The target was a DUF6957 domain-containing protein from Gammaproteobacteria.

Target sequence: MKSLKEITELLYASGVPMPGSSMSDEDALSYARKNFPCGNFCLVRDWLWLDIETTDAQRHALEKTQRQPALIYAHQVVFDSERRWDVGDFVRSSLLHQFSKGFHFKTLNSVYLLLGPGSRKRANAGTIACLI

Starting nanobody, numbered sequentially along the chain: QVQLVESGGGSVQPGESLRLSCQASGRISDFVEMAWYRQAPGKQRELVARIPNIGRIKYGDSAWGRFTISRDNTRNTVYLQMTSLNVEDTAVYYCNGRRLERGDNPRIVHYWGRGTQVTVSS

Modelled complex:
């Protein structure tokens, strides 16, 4: 059962600290436009890396489609290249395809650039489904 | 359906204080988070402060040290106490809440107030 307490604890209680890029918002935007001039990108702060509890069969099925059972939930969108999210919105990514350079969280559709410190947690799929 | 209504905005001189209120039509204890955002002319909306149901209060960079967010669950009201105001604080201030909508497909939905104008001028 998905309760207010479960969701609140997932979003706001402590997790394992994880570093992101130290770039300012301005520098990160310049970086993103230079490195992803034709691609979709989203700059985020106060982010959570959520490892999704899966069976081995579920993980294997995801791997066949080049996905991993993890996603980003961020309390703050700094900038979104497609204007899907306004400043002050929260965002939940689709599943991870590739993580690189210590802050490039790439999905099949977009790159989430992780700015500043965040945290890493485990969660079941049902609780994560409430996060949009 | 919940409505958020801001009040307490107005015109003040630099150095003065204002207290904004956000009245909810429902219980604010049912929200995972309440927050204040602001938007100055020609600028993007920015976080001023947020107060989750559980966890730490977060302040935006421009508000840190000068503004205090608080809530009164019995009055279903969230406050923003602003002190040492300067011209750069001139903006429309918006109340925001993230609420768990229950039902067959429970999800987090956020609500916005219509905003209240704060003007700081000499």
């Amino acid at each position: 059962m998905k309760s207010l307490k479960e969701i609140t604890e997932l979003l706001y209680a402590s997790g394992v600290p994880m570093p992101g890029s130290s770039m300012s918002d301005e520098d990160a935007l310049s970086y993103a436009r230079k490195n992803f001039p034709c691609g979709n990108f989203c700059l985020v702060r106060d982010w959570l890396w959520l490892d999704i509890e899966t069976t081995d069969a579920q993980r294997h099925a995801l791997e066949k489609t080049q996905r991993q059972p993890a996603l980003i939930y961020a309390h703050q969108v700094v900038f979104d290249s497609e204007r899907r999210w306004d400043v002050g919105d929260f965002v939940r990514s689709s599943l991870l395809h590739q993580f690189s350079k210590g802050f490039h969280f790439k999905t099949l559709n977009s790159v989430y650039l992780l700015l500043g410190p965040g945290s890493r947690k485990r969660a079941n799929a049902g609780t994560i489904a409430c996060l949009i | 359906q919940v409505q958020l209504v801001e009040s307490g905005g107005g015109s003040v001189q630099p150095g003065e204080s204002l207290r904004l209120s956000c009245q909810a039509s429902g219980r604010i204890s049912d929200f995972v988070e309440m927050a204040w955002y602001r938007q100055a002319p020609g600028k993007q909306r920015e976080l001023v402060a947020r107060i989750p149901n559980i966890g730490r209060i977060k302040y935006g960079d421009s508000a840190w040290g000068r503004f205090t967010i608080s809530r009164d669950n019995t009055r279903n009201t969230v406050y923003l106490q602003m002190t040492s105001l300067n011209v750069e604080d001139t903006a429309v201030y918006y109340c925001n809440g993230r609420r768990l909508e229950r039902g067959d497909n429970p999800r987090i939905v956020h609500y916005w107030g219509r905003g209240t104008q704060v003007t700081v001028s000499s």

Every structure and binding outcome here came from computation, not from measurement.

We began with R102Y in the binder's CDR3. The starting design could not be placed reliably on the target, so R102 had no known partners. Introducing R102Y was predicted to leave binding about the same. The mutant's placement was just as uncertain, and the start remained the incumbent.

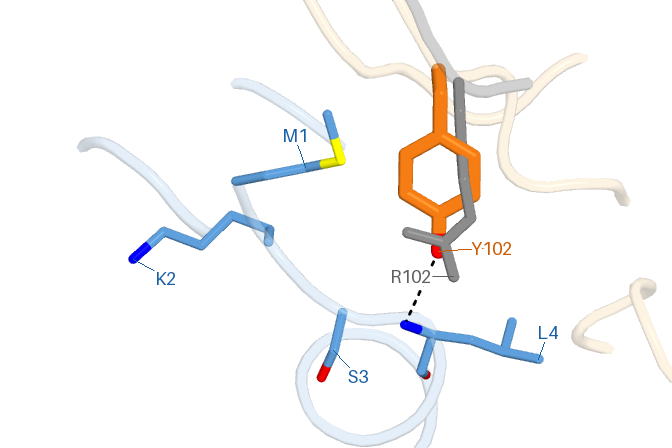
R102Y near target M1, K2, S3 and L4, with the old side chain gray, the new one orange and target residues blue. Dashes in these pictures mark polar contacts in a single prediction; only those that persist from model to model count as bonds in the text.

Next came R98G, R107F and I108L, all at CDR3 positions without established contacts. In this binder, the swaps reduced predicted binding and were dropped. No dependable complex emerged to explain why.

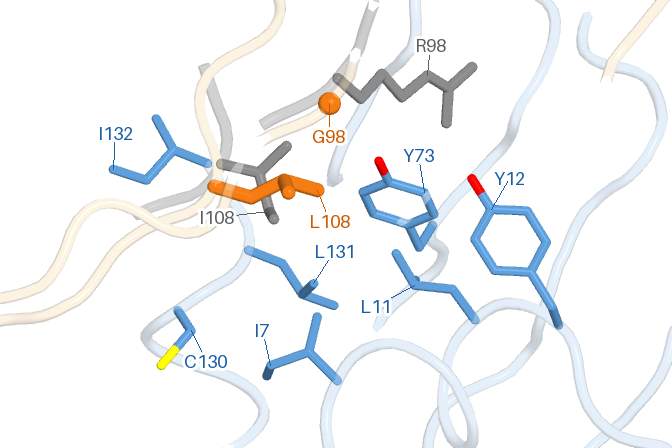
I108L and R98G near target I7, Y12, Y73 and C130.

R107N then changed one of those arginines alone, its partners still unknown. My read was a probable loss in modeled affinity. The binding mode stayed unresolved, leaving no structural explanation, and R107 was retained.

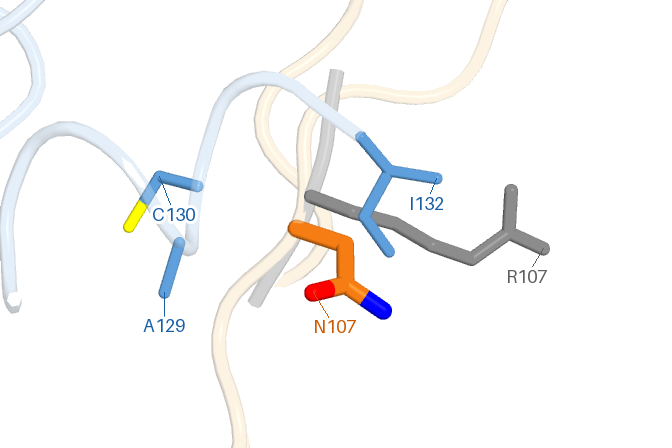
R107N near target A129, C130 and I132.

The next mutant paired V32L in CDR1 with R98L in CDR3, neither old residue having identifiable contacts. As a result, a great deal of predicted affinity was gained, and this became the incumbent. The binder now settled into place, with L32 against target L4, I7 and Y12, and L98 against target F90. Leucines plausibly suited these greasy surfaces, though this mutant could not divide the credit between them.

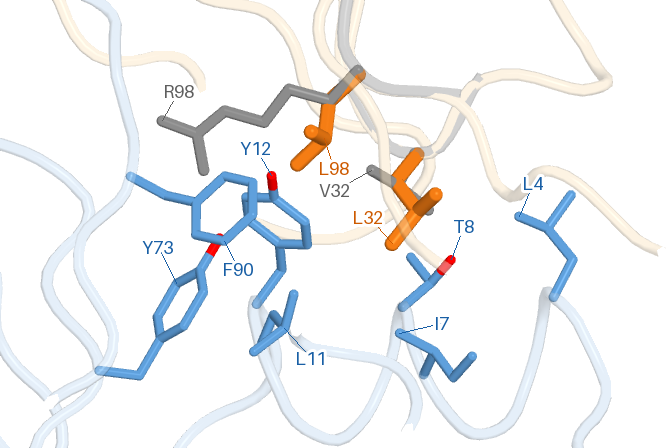
V32L and R98L near target L4, I7, Y12 and F90.

H110R replaced a CDR3 histidine that hydrogen-bonded to the backbone of target G88 and F90 and leaned on F90. When it was modeled, the complex was stabilized, so the swap was carried forward. R110 kept the G88 bond and lay against that residue, but left F90. Those contacts did not explain the gain, although a positive charge near target D89 may have helped.

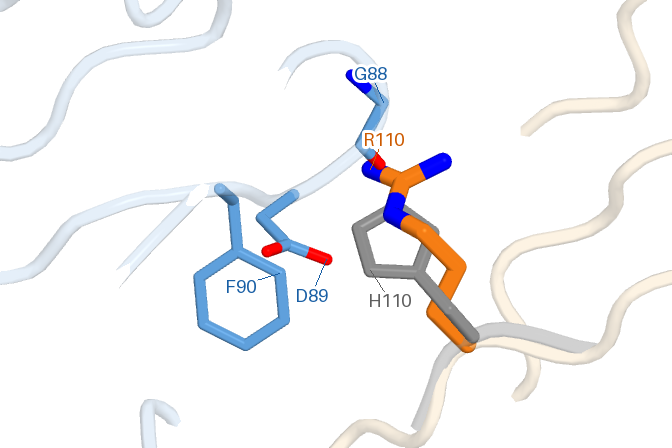
H110R beside target G88, D89 and F90.

R102E reversed the charge of a CDR3 residue that only grazed target L4. Introducing it lowered predicted binding, and the incumbent stood. The glutamate found no lasting partner, but losing so faint a contact hardly accounted for the decline.

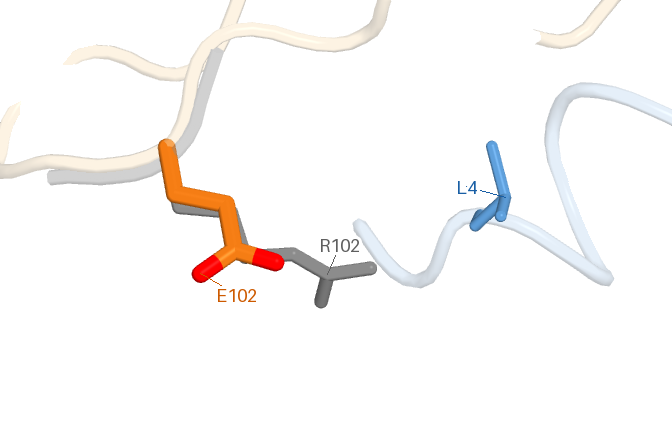
R102E beside target L4.

D30P and I54F came together. In CDR1, D30 brushed target L4, while in CDR2, I54 rested on target T8 and E9. In this binder, the pair reduced computed binding and was set aside. P30 sat against L4, F54 additionally reached target K5, and binder R102 bonded to the target's K2 backbone. However, binder L32 lost target Y12, which may have outweighed those additions.

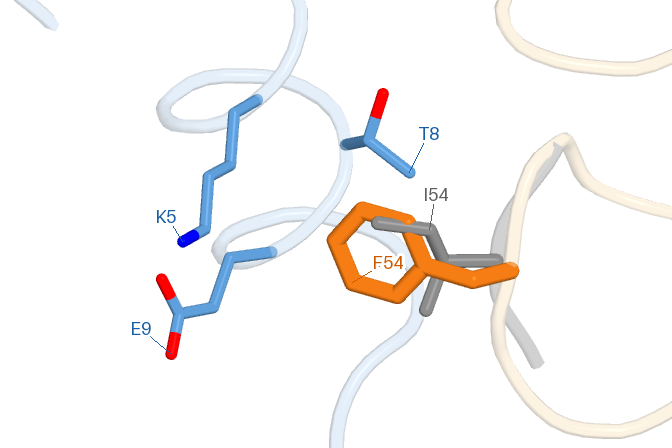
I54F beside target K5, T8 and E9.

Then came L98A and P106L in CDR3, where L98 met target F90 and P106 lightly touched target M1, A129 and C130. My read was a large predicted loss in affinity, so neither was kept. L106 lay against C130 and binder R110 picked up F90, but A98 had no steady partner, and binder L32 again lost target Y12. Alanine was perhaps too short to reach F90, though its effect was not isolated.

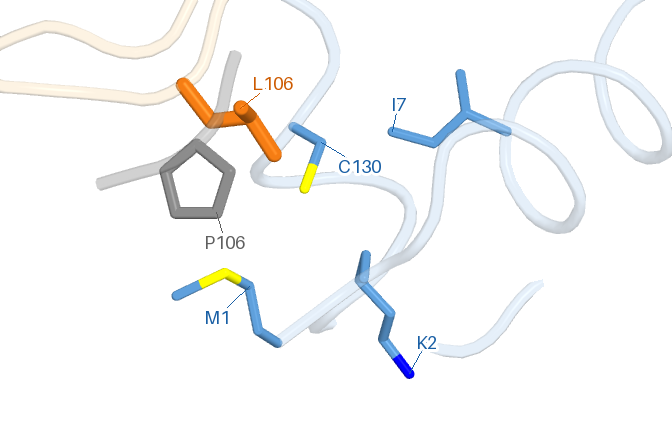
P106L near target M1, K2, I7 and C130.

Another mutant combined D30P, L32A and R110Q. D30 skimmed target L4, L32 nestled among target L4, I7, T8 and Y12, and R110 bonded to the target's G88 backbone. As a result of these swaps, much predicted affinity was lost, and the incumbent stayed. The binder could no longer be positioned reliably. Shrinking a hydrophobic anchor and removing a charge were both plausible causes.

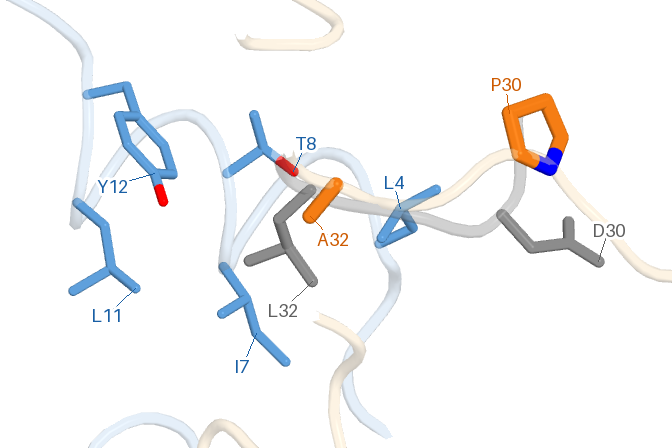
L32A and D30P, laid onto the earlier design's pose, near target L4, I7, T8 and Y12.

L32V alone restored the original CDR1 residue in place of the leucine touching target L4, I7, T8 and Y12. When it was modeled, the complex was destabilized, so leucine stayed. Valine touched the same residues, but being shorter, it probably filled the space less snugly. This suggested that V32L had contributed to the earlier gain.

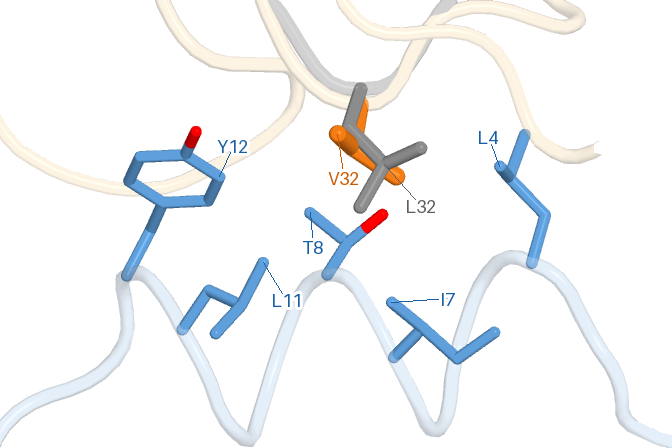
L32V among target L4, I7, T8, L11 and Y12.

K58S replaced a CDR2 lysine that formed a salt bridge with target D46. Introducing it lowered predicted binding, and it was discarded. Serine made no persistent contact, and binder R50 lost touch with target H75. A short, neutral side chain presumably could not supply lysine's reach or charge.

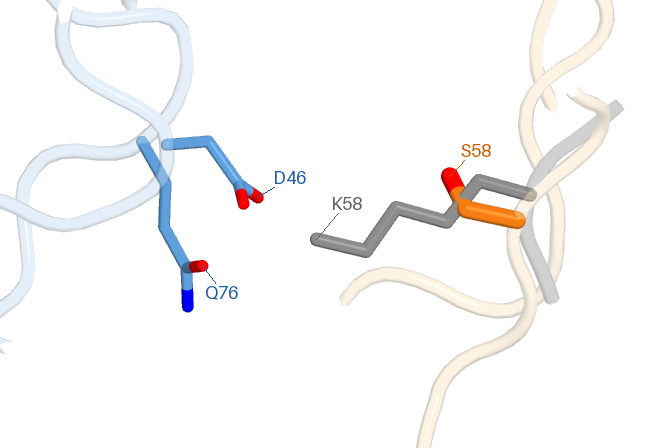
K58S near target D46 and Q76.

E33Y and L100P followed. In CDR1, E33 lay against target Y12 and hydrogen-bonded to it, while in CDR3, L100 covered target L4 and I7. In this binder, the pair sharply reduced predicted binding and was not adopted. P100 kept the leucine's partners, but Y33 met target F90 instead of Y12, which binder L32 also lost. Framework contacts shifted too: binder Y37 left target V87 and G88 to bond with D89, while binder Q44 and R45 engaged target W85 and D86. Losing Y12 may have been costly, as may stiffening the loop with proline.

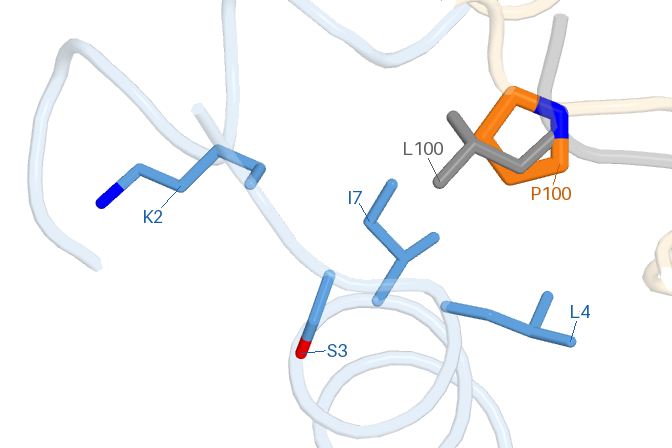
L100P near target K2, S3, L4 and I7.

D30E lengthened the CDR1 acid that just reached target L4. My read was probably no real difference in modeled affinity, and the incumbent held. E30 touched L4 just as lightly, and binder R107 gained a contact with target I132. The same charge at a peripheral position apparently changed little.

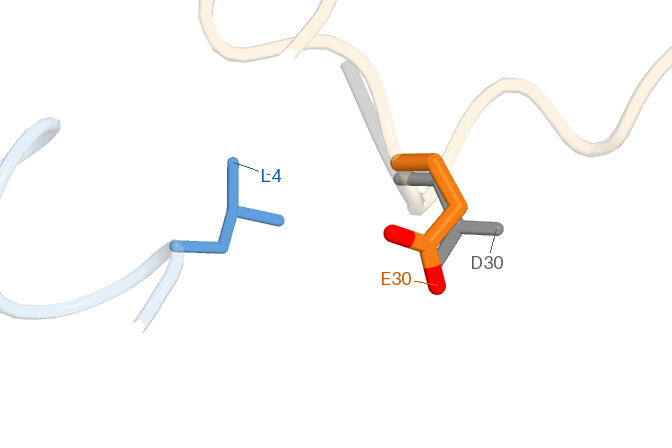
D30E beside target L4.

We then came to D30N, E33Y and L98V. The old residues respectively grazed target L4, bonded to target Y12 and pressed against target F90. As a result of the swaps, predicted affinity fell steeply, and none was kept. No trustworthy placement remained to show why. Both mutants carrying E33Y had fared badly, but each had other swaps too.

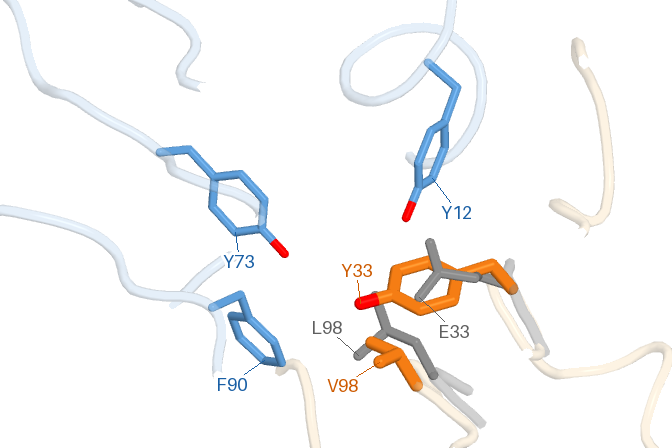
L98V and E33Y near target Y12, Y73 and F90.

L32V, E33L and N53F were tried together. L32 sat among target L4, I7, T8 and Y12, E33 bonded to Y12, and N53 in CDR2 brushed L4 and T8. When this mutant was modeled, the complex was strongly destabilized, leaving the incumbent in place. V32 kept the same partners and F53 lay against L4 and T8, but L33 touched Y12 without a hydrogen bond. Among other shifts, binder R110 lost its bond to target G88. Added hydrophobic contact seemingly could not offset the missing bonds and the shorter residue at 32.

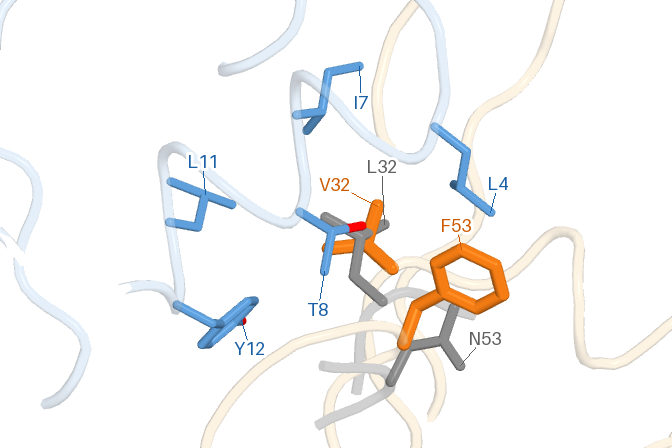
L32V and N53F near target L4, I7, T8 and Y12.

The next mutant carried E33D, L98R and I108L. E33 bonded to target Y12, and L98 rested on target F90. In CDR3, I108 touched target Y73, F90 and L131 and shared a backbone hydrogen bond with target C130. Introducing these swaps greatly raised predicted binding, making this the incumbent. D33 kept the Y12 bond, while R98 retained F90 and added a hydrogen bond to Y73. L108 switched to target I7, preserving the C130 bond. Binder Y37 moved from target V87 and G88 to D86 and D89, and binder R50 lost a salt bridge to target D46.

Arginine's long stem and polar tip plausibly suited the aromatic pair. Yet the start also had R98, and I108L had appeared in a losing mutant, so the benefit probably depended on the combination.

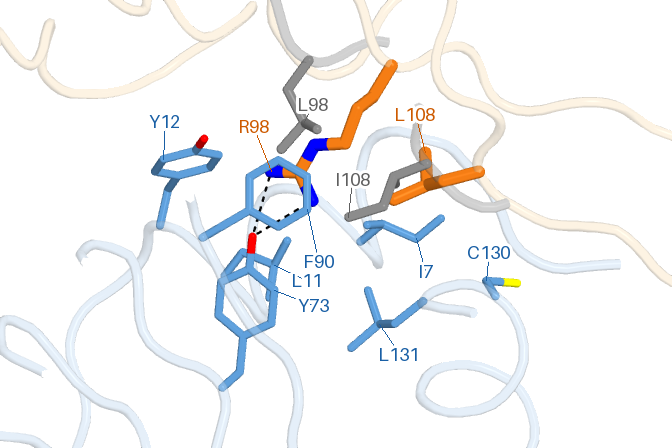
I108L and L98R near target I7, Y73, F90 and C130.

That mutant was the best overall, predicted to bind far better than the start, with a confidently modeled interface. Its net swaps were V32L, E33D, I108L and H110R.

Final sequence: QVQLVESGGGSVQPGESLRLSCQASGRISDFLDMAWYRQAPGKQRELVARIPNIGRIKYGDSAWGRFTISRDNTRNTVYLQMTSLNVEDTAVYYCNGRRLERGDNPRLVRYWGRGTQVTVSS

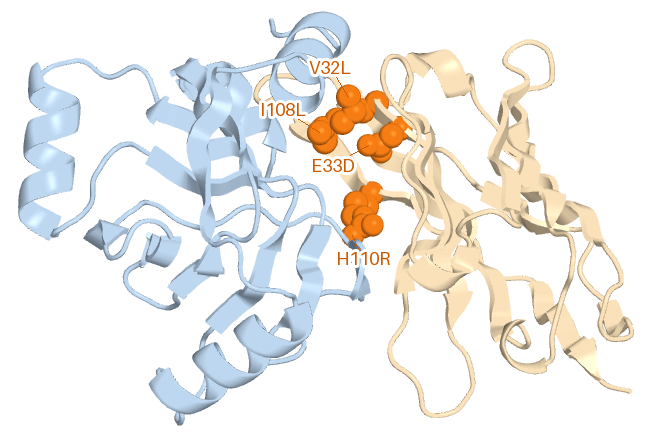
The final complex, with the target pale blue, the binder pale orange and side chains that differ from the start as orange spheres.

So what did this target want? The predictions favored hydrophobic cover for its first helix: binder L32 against L4, I7, T8 and Y12, supported by L100 and L108. They favored an acid at binder position 33 bonding to target Y12 and, in the final setting, arginine at 98 spanning target Y73 and F90.

The target's acidic stretch was met by positive charge, with binder R45 pairing with D86, and R50 and R110 with D89. Binder Y37 also bonded to D89, while backbone bonds joined binder R45 and L47 to target V87, and L108 to target C130. Of these positions, 37, 45, 47 and 50 were never varied. Lysine was preferred to serine at binder position 58, though it ended up against target Q76 rather than D46.

The predictions argued against shrinking binder L32 or making position 102 acidic. Less certainly, since those swaps came in groups, they disfavored small residues at 98, tyrosine or leucine at 33, and extra bulk in CDR2.